A nanobody against an actinomycete glycosyl transferase

The target was a glycosyl transferase from Actinomycetes, possibly a single domain of it: MATDSVVNVCFHGVGTPQRELEPGEDVYWVDVDRFRRILDEVATWPSVRISFDDGNASDVEIGLPELAERGLTADFFVVAGRLDKPGSLGVDHVHELRDRGMEIGTHGMWHRSWRGLDEAESHDELVAARDRLTEVVGHVVDSAALPLGQYDRTVLGALRRNGYRRVYSSDRRTARRGSWLQPRYSVRRHDTAEGLRAEILSAPPLTRRVRATAVGVVKRWR

The starting nanobody, numbered sequentially along its chain, was: QVQLQESGGGLVQAGGSLRLSCAASGITISRLIQAWYRQTPGKQRERIAIIFLGGITNYVDSVKGRFTISRDDAKNTMYLQMNSLIPEDTAVYYCNLIKRHRDGGENFWGRGTQVTVSS

Computed backbone of the complex, before any changes:
């Protein structure tokens, strides 16, 4: 029986960064051994999707081989403006991810919040970035992950009008499988496989779910 | 329909060995994640050994060096070799297959086999 729910687990960077990190970004970089242990754990979960944000070089250098050795696939949300820059994925790396059965999505052009964008900025982030990635990938890129986990009703409206099939947030809760907006658990530097299992699979079903749902409602309507 | 049947359990003296088998029907195991779990009364089921598609294996610390997970693709059967058994290894042992999809996984479980280690 297929379940109605899925857990989206999101990584950002693995190992040692090869570029200057943004303020607060280091919290989302995990060492390689911890990454492996977390992969081993989530690989056994009955309903899980794996994703990577930012298009870091570690996606292809570490993420891809570790996924392949475990028979896993993932979605990679790439910041189009970082393509071919030091420490980030290049065009050839995106081809390798695609050719190995991974999905490519957009993380915008400049890794900036999509809240409060003017028309030119919105076009750049939601249209031009997608077009660039579509050209690189060779087929339509129609999923997005929200930079910085930030959104409001204006952002979501813009994404719907631009025809995005699925949008991923960082609202730490289980997703409904068919939902257009997909919350994700972003893995942090000190997360452990055991801690993630406890937080995600053993969470009290009603009170915690009600609170997480309420936070998501506030974000969607603000 | 998928069926998993464990065998090879039983009573063994401490220090002894057992080899558990898990025969699969209705599914081909060679491209699946394979694991062994055990459960003692009153405790949650614990994954003790796992083998991934690429051959990577992992074990919980309490069995590392003593237990070995393996498979025979020609017989569509997975195994758990259990050496240097101690009374704390007494449990029901379950085999598990995981078929991964892009957005989830499908778990298949055996019925379990009892292992009892006497002092």
């Amino acid at each position: 029986m297929a379940t109605d729910s899925v857990v989206n687990v999101c990584f950002h960077g693995v190992g040692t960064p090869q570029r200057e990190l943004e303020p607060g970004e280091d919290v989302y970089w995990v060492d390689v051994d911890r990454f492996r242990r977390i992969l081993d754990e989530v690989a056994t979960w009955p309903s899980v999707r794996i994703s990577f944000d930012d298009g870091n070089a570690s996606d292809v250098e570490i993420g891809l081989p570790e996924l392949a050795e475990r028979g896993l696939t993932a979605d990679f949300f790439v910041v189009a403006g970082r393509l071919d820059k030091p420490g980030s994925l290049g065009v050839d790396h995106v081809h390798e991810l695609r050719d190995r059965g991974m999905e490519i999505g957009t993380h915008g052009m400049w890794h900036r919040s999509w809240r409060g964008l003017d028309e030119a900025e919105s076009h750049d982030e939601l249209v031009a970035a997608r077009d660039r990635l579509t050209e690189v990938v060779g087929h339509v890129v129609d999923s997005a992950a929200l930079p910085l986990g930030q959104y409001d009703r204006t952002v979501l409206g813009a994404l719907r009008r631009n025809g995005y099939r699925r949008v991923y947030s960082s609202d730490r809760r289980t997703a409904r499988r068919g939902s257009w907006l997909q919350p994700r658990y972003s893995v942090r530097r000190h997360d452990t496989a055991e801690g993630l299992r406890a937080e995600i699979l053993s969470a009290p079903p009603l009170t915690r779910r009600v609170r997480a749902t309420a936070v998501g409602v506030v974000k969607r309507w603000r | 329909q998928v069926q998993l049947q464990e065998s090879g359990g039983g009573l063994v003296q401490a220090g002894g060995s057992l080899r558990l088998s898990c025969a699969a029907s209705g599914i081909t195991i060679s491209r699946l994640i394979q694991a062994w779990y055990r459960q003692t009364p009153g405790k949650q089921r614990e994954r003790i050994a796992i083998i991934f598609l690429g051959g990577i294996t992992n074990y919980v610390d309490s069995v590392k060096g003593r237990f070995t997970i393996s498979r025979d693709d020609a017989k569509n059967t997975m195994y758990l070799q259990m050496n240097s058994l101690i009374p704390e290894d007494t449990a029901v042992y379950y085999c598990n297959l995981i078929k991964r999809h892009r957005d989830g996984g499908e778990n298949f479980w055996g019925r379990g086999t009892q292992v009892t280690v006497s002092s």

All structures and binding effects described here were computed, and none was measured.

Owing to Gly54→Ser in the binder's CDR2, the complex was predicted to strengthen. Glycine had formed a backbone-to-backbone hydrogen bond with target Glu69. Serine also bonded to that backbone and rested against the residue, suggesting that a small polar side chain suited this helical site. The variant became the incumbent.

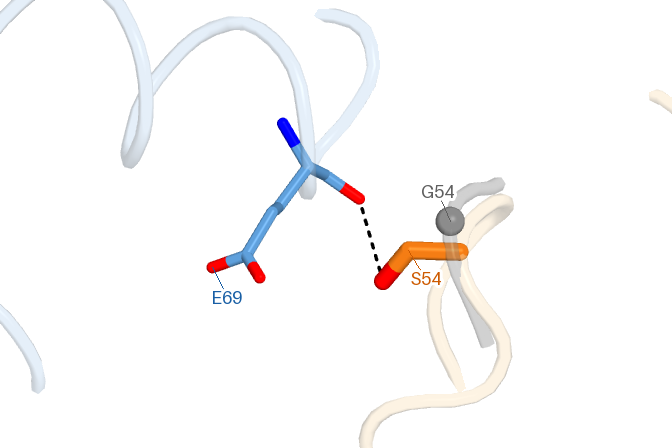
Gly54→Ser beside Glu69, with the old side chain in gray, the new one in orange and target residues in blue. Only one of the repeated predictions is pictured each time, with dashes for its possible hydrogen bonds; the text follows the consensus of the predictions, so the two can differ.

For Arg100→His in CDR3, the predicted direction of binding was downward. Arginine had hydrogen-bonded to the backbone of target Ala43 and Trp45. The shorter histidine engaged target Val48, Leu72 and Thr73 instead, and the pose shifted. Binder Asp103 lost its salt bridge to target Arg49, so the new contacts apparently came at the expense of better ones.

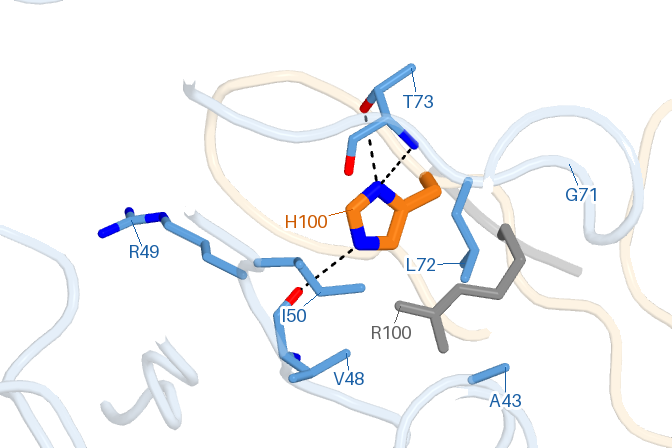
Arg100→His near target Ala43, Val48, Leu72 and Thr73.

With Phe52→Gln in CDR2, the variant was predicted to rank far below the incumbent as a binder. The phenyl ring had lain against target Asp40, Ala43 and Arg70, whereas glutamine yielded no reliable model of the complex. A flexible amide probably could not replace that broad, flat surface.

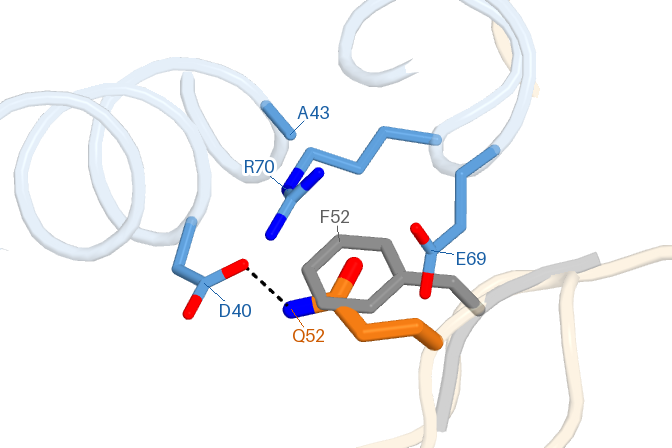
Phe52→Gln among target Asp40, Ala43, Glu69 and Arg70.

The mutation Ser54→Ala lowered predicted binding. Alanine still touched target Glu69, but the hydrogen bond to its backbone disappeared. Since serine outperformed both glycine and alanine, its hydroxyl seemed to matter, and Ser54 was retained.

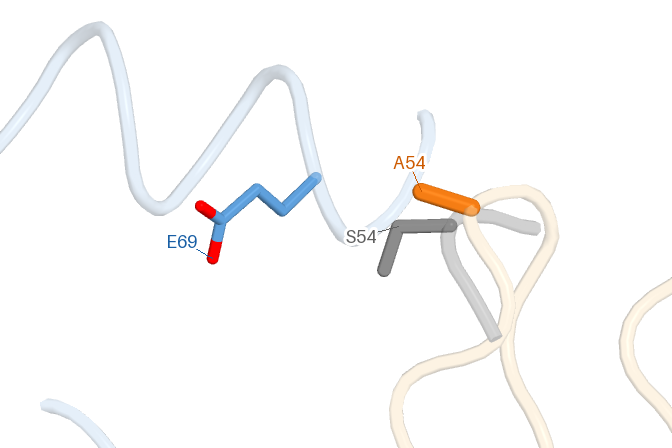
Ser54→Ala beside target Glu69.

With Asp103→Tyr in CDR3, the modelled complex seemed far more loosely bound. Aspartate had formed salt bridges with target Arg49 and Arg177, while its backbone paired with target Val48. No dependable pose emerged for tyrosine, plausibly because a bulky neutral ring could not satisfy the arginines.

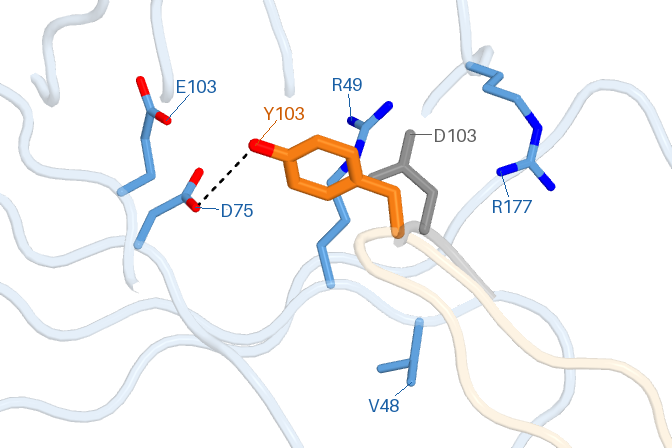
Asp103→Tyr near target Val48, Arg49 and Arg177.

With Ile56→Leu in CDR2, predicted binding improved greatly. Isoleucine had contacted target Glu69, and leucine reached target Arg70 as well. Moving the branch one carbon outward may have improved the fit against the aliphatic stems of these charged residues. Binder Asp103 also gained a backbone hydrogen bond to target Arg177. This variant, carrying Ser54 and Leu56, became the incumbent.

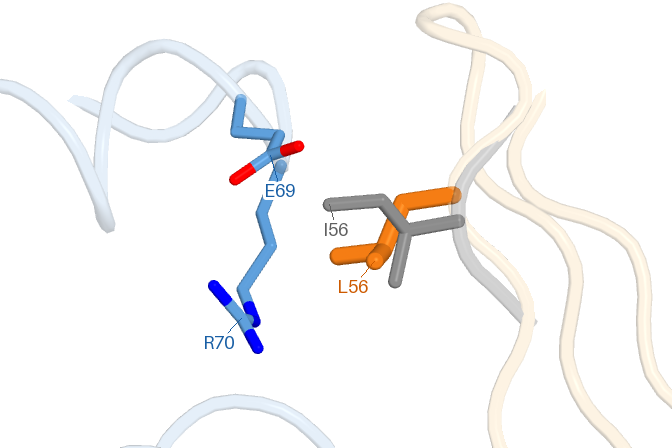
Ile56→Leu beside target Glu69 and Arg70.

After Ile98→Thr in CDR3, the complex was predicted to hold about as well as before. Both side chains leaned on target Thr44, so a smaller, more polar residue with the same branching seemed sufficient. The mutation was not carried forward.

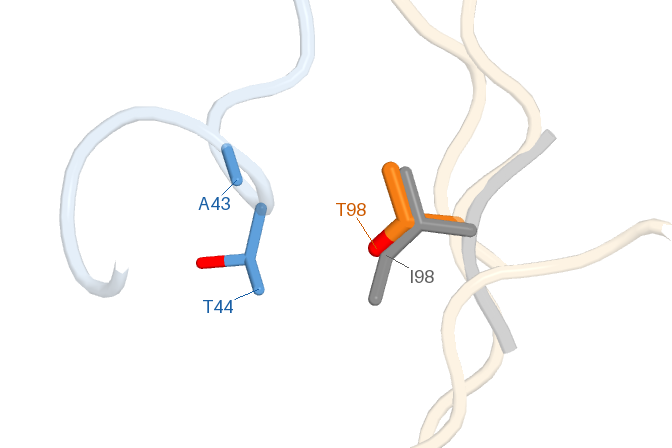
Ile98→Thr near target Ala43 and Thr44.

For Phe52→Tyr, predicted binding showed no clear movement in either direction. Tyrosine preserved the ring's contacts with target Ala43 and Arg70 and exchanged packing against target Asp40 for a hydrogen bond. The exchange appeared to be an even one, and phenylalanine stayed.

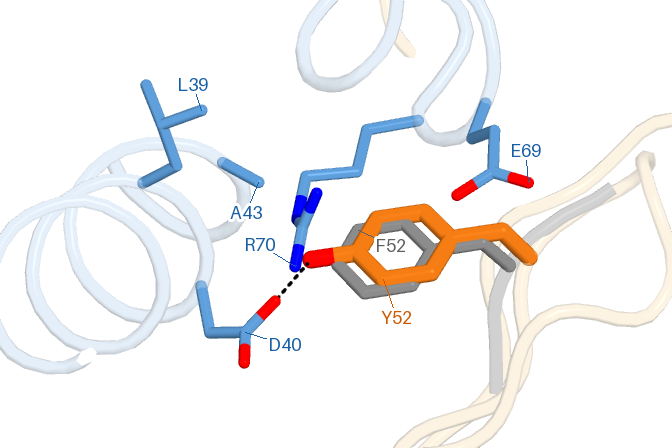
Phe52→Tyr among target Asp40, Ala43, Glu69 and Arg70.

With Leu56→Arg, the variant was expected to rank far below the incumbent. Arginine formed a salt bridge with target Asp40, but it gave up leucine's contacts with target Glu69 and Arg70 and brought a positive charge close to the latter. Binder Phe52 lost touch with target Ala43, and binder Ser54 lost its bond to the Glu69 backbone. Repulsion and disturbed packing probably outweighed the new ion pair.

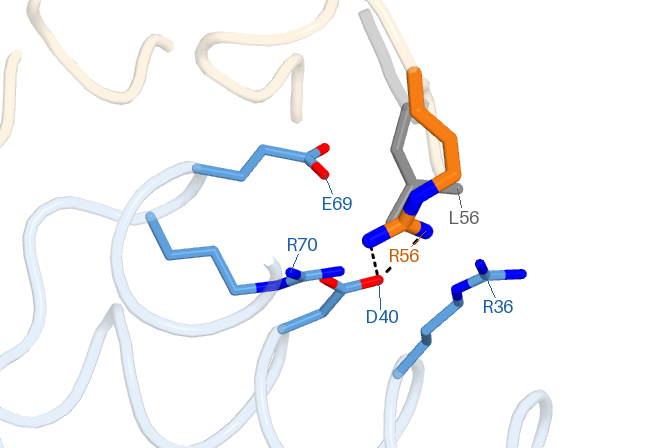
Leu56→Arg near target Arg36, Asp40, Glu69 and Arg70, with the old binder laid onto the new pose.

The mutation Arg100→Phe sharply lowered predicted binding. The ring found hydrophobic partners in target Val48, Ile50 and Leu72, but it could not reproduce arginine's hydrogen bonds to the backbone of target Ala43 and Trp45. The salt bridge between binder Asp61 and target Arg37 also disappeared. Nonpolar contact seemed a poor substitute for those polar links.

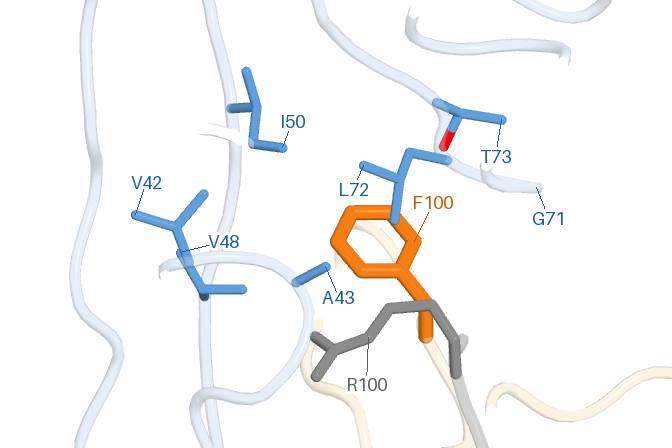
Arg100→Phe among target Ala43, Val48, Ile50 and Leu72.

With Glu106→Leu in CDR3, the modelled complex seemed about as tightly bound as before. Neither side chain made lasting contact with the target, which probably explained why removing a charge mattered so little. The incumbent kept its glutamate.

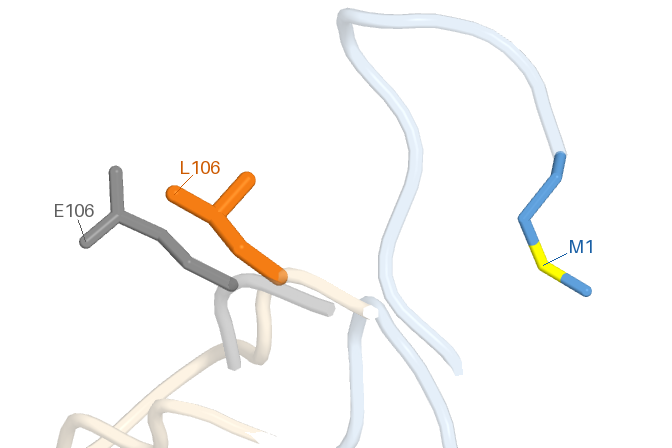
Glu106→Leu shown with target Met1.

With Arg100→Val, predicted binding weakened greatly. Valine only grazed target Gly71 and Leu72, and the bonds to the backbone of target Ala43 and Trp45 were again absent. Histidine, phenylalanine and valine had all lost them, suggesting that the site depended on arginine's combination of reach and hydrogen-bond donors.

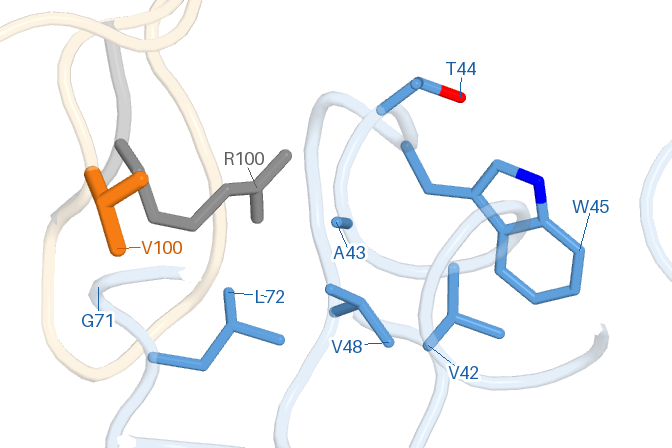
Arg100→Val near target Ala43, Trp45, Gly71 and Leu72.

Owing to Phe52→Leu, the complex was predicted to weaken severely. Leucine kept contact with target Arg70 but not with target Asp40 or Ala43. Nearby, binder Leu56 lost its hold on target Glu69 and Arg70, and binder Ser54 lost its bond to the Glu69 backbone. Hydrophobicity alone appeared insufficient, and the ring may have supported the seating of the whole loop.

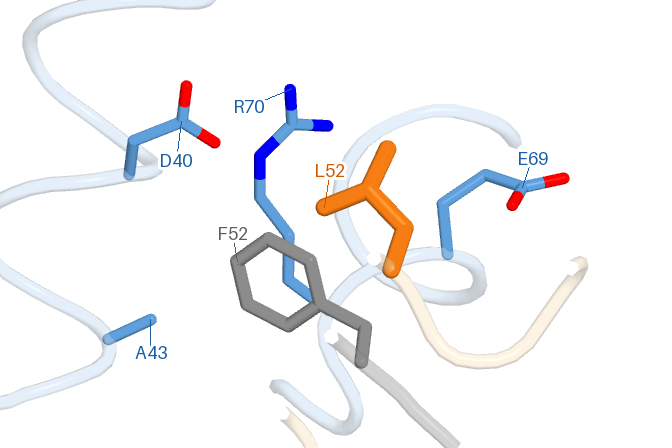
Phe52→Leu among target Asp40, Ala43, Glu69 and Arg70.

For Gly104→Leu in CDR3, the predicted direction of binding was steeply upward. Glycine had brushed target Pro46, Ser47 and Val48, and leucine made similarly light contact with target Pro46, Ser47 and Arg177. Binder Arg102 even lost its salt bridge to target Asp75. The contacts did not explain the gain, although replacing glycine could have restricted the loop's flexibility. The variant became the incumbent, adding Leu104 to Ser54 and Leu56.

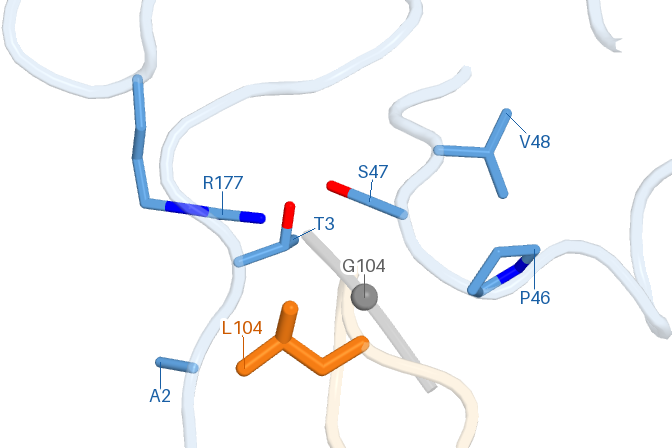
Gly104→Leu near target Pro46, Ser47, Val48 and Arg177.

With Phe52→Tyr, now made alongside Leu104, the variant was predicted to rank far below the incumbent. Tyrosine hydrogen-bonded to target Asp40 and Arg70 and touched target Glu69, but it lost the ring's contact with target Ala43. Binder Ser54 came away from Glu69, and binder Arg47 switched its salt bridge from target Glu41 to Asp40. The same mutation had earlier been neutral, so tolerance of the hydroxyl apparently depended on the rest of the binder.

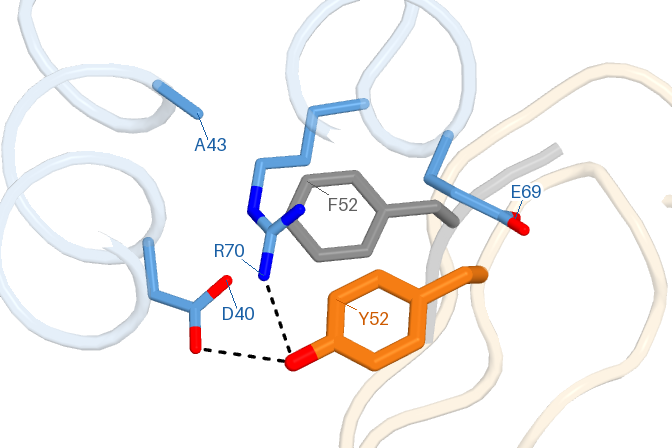
Phe52→Tyr in the Leu104 background, among target Asp40, Ala43, Glu69 and Arg70.

The mutation Asp103→Glu kept predicted binding roughly steady. Glutamate preserved the salt bridges to target Arg49 and Arg177 and the backbone pairing with target Val48, while adding contact with target Val6. Taken with the tyrosine result, this suggested that negative charge mattered more than exact length. Aspartate was retained.

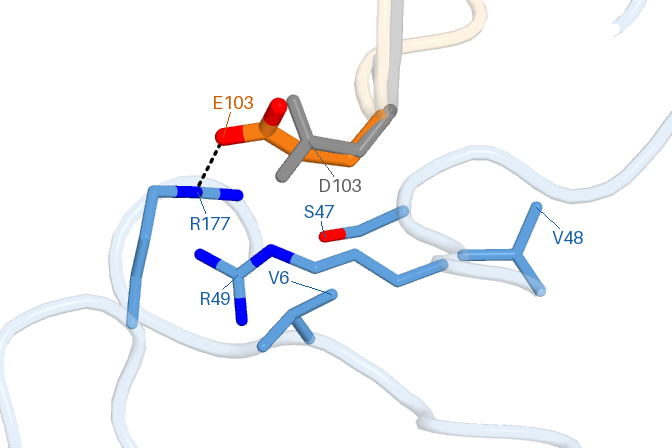
Asp103→Glu near target Val6, Val48, Arg49 and Arg177.

With Gly105→Ala in CDR3, the modelled complex seemed about as tightly bound as the incumbent's. The backbone hydrogen bond to target Pro46 survived, and alanine added contact with the same proline. There seemed to be room for a methyl group but little benefit from it, and glycine stayed.

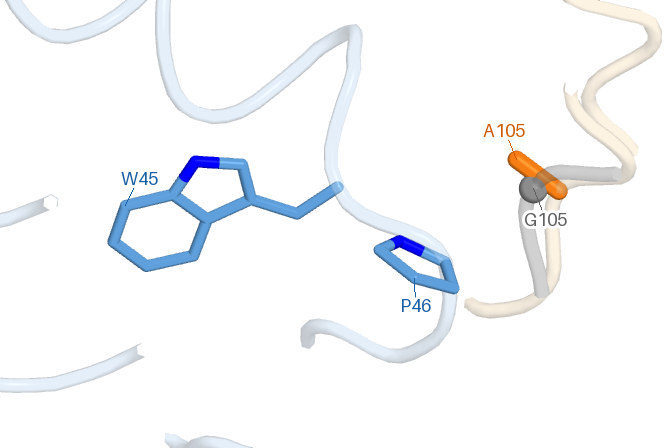
Gly105→Ala beside target Trp45 and Pro46.

The best design overall carried Gly54→Ser, Ile56→Leu and Gly104→Leu. Its interface was modelled with confidence, and it was predicted to bind far better than the starting nanobody.

Its sequence was: QVQLQESGGGLVQAGGSLRLSCAASGITISRLIQAWYRQTPGKQRERIAIIFLSGLTNYVDSVKGRFTISRDDAKNTMYLQMNSLIPEDTAVYYCNLIKRHRDLGENFWGRGTQVTVSS

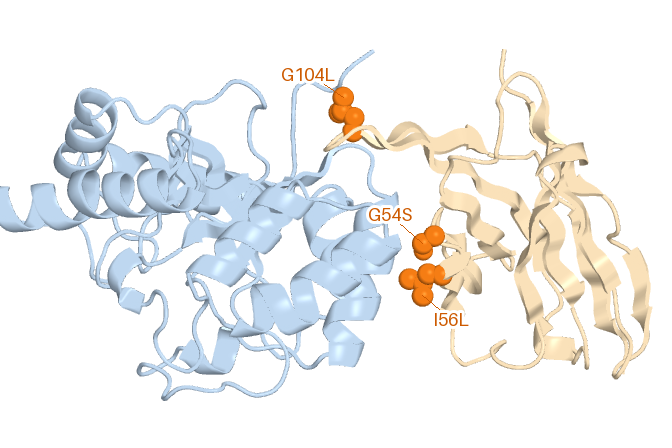
The final complex, with the target in pale blue, the binder in pale orange and the side chains that differ from the start as orange spheres.

Against the helical surface formed by target Asp40, Ala43, Glu69 and Arg70, the predictions favored phenylalanine at binder position 52, serine at 54 to hydrogen-bond with Glu69, and leucine at 56 to cover Arg70. In CDR3 they favored arginine at 100 to reach the backbone of target Ala43 and Trp45, an acidic residue at 103 to pair with target Arg49 and Arg177, and leucine over glycine at 104, for reasons that remained unclear. Binder positions 98, 105 and 106 tolerated the mutations tried without a predicted gain.

The predictions disfavored removing the ring at binder position 52, and even tyrosine was unreliable there. They also weighed against alanine at 54, a positive charge at 56, shorter or nonpolar residues at 100, and a bulky neutral residue at 103. New hydrogen bonds or salt bridges tended not to pay when they displaced these established contacts.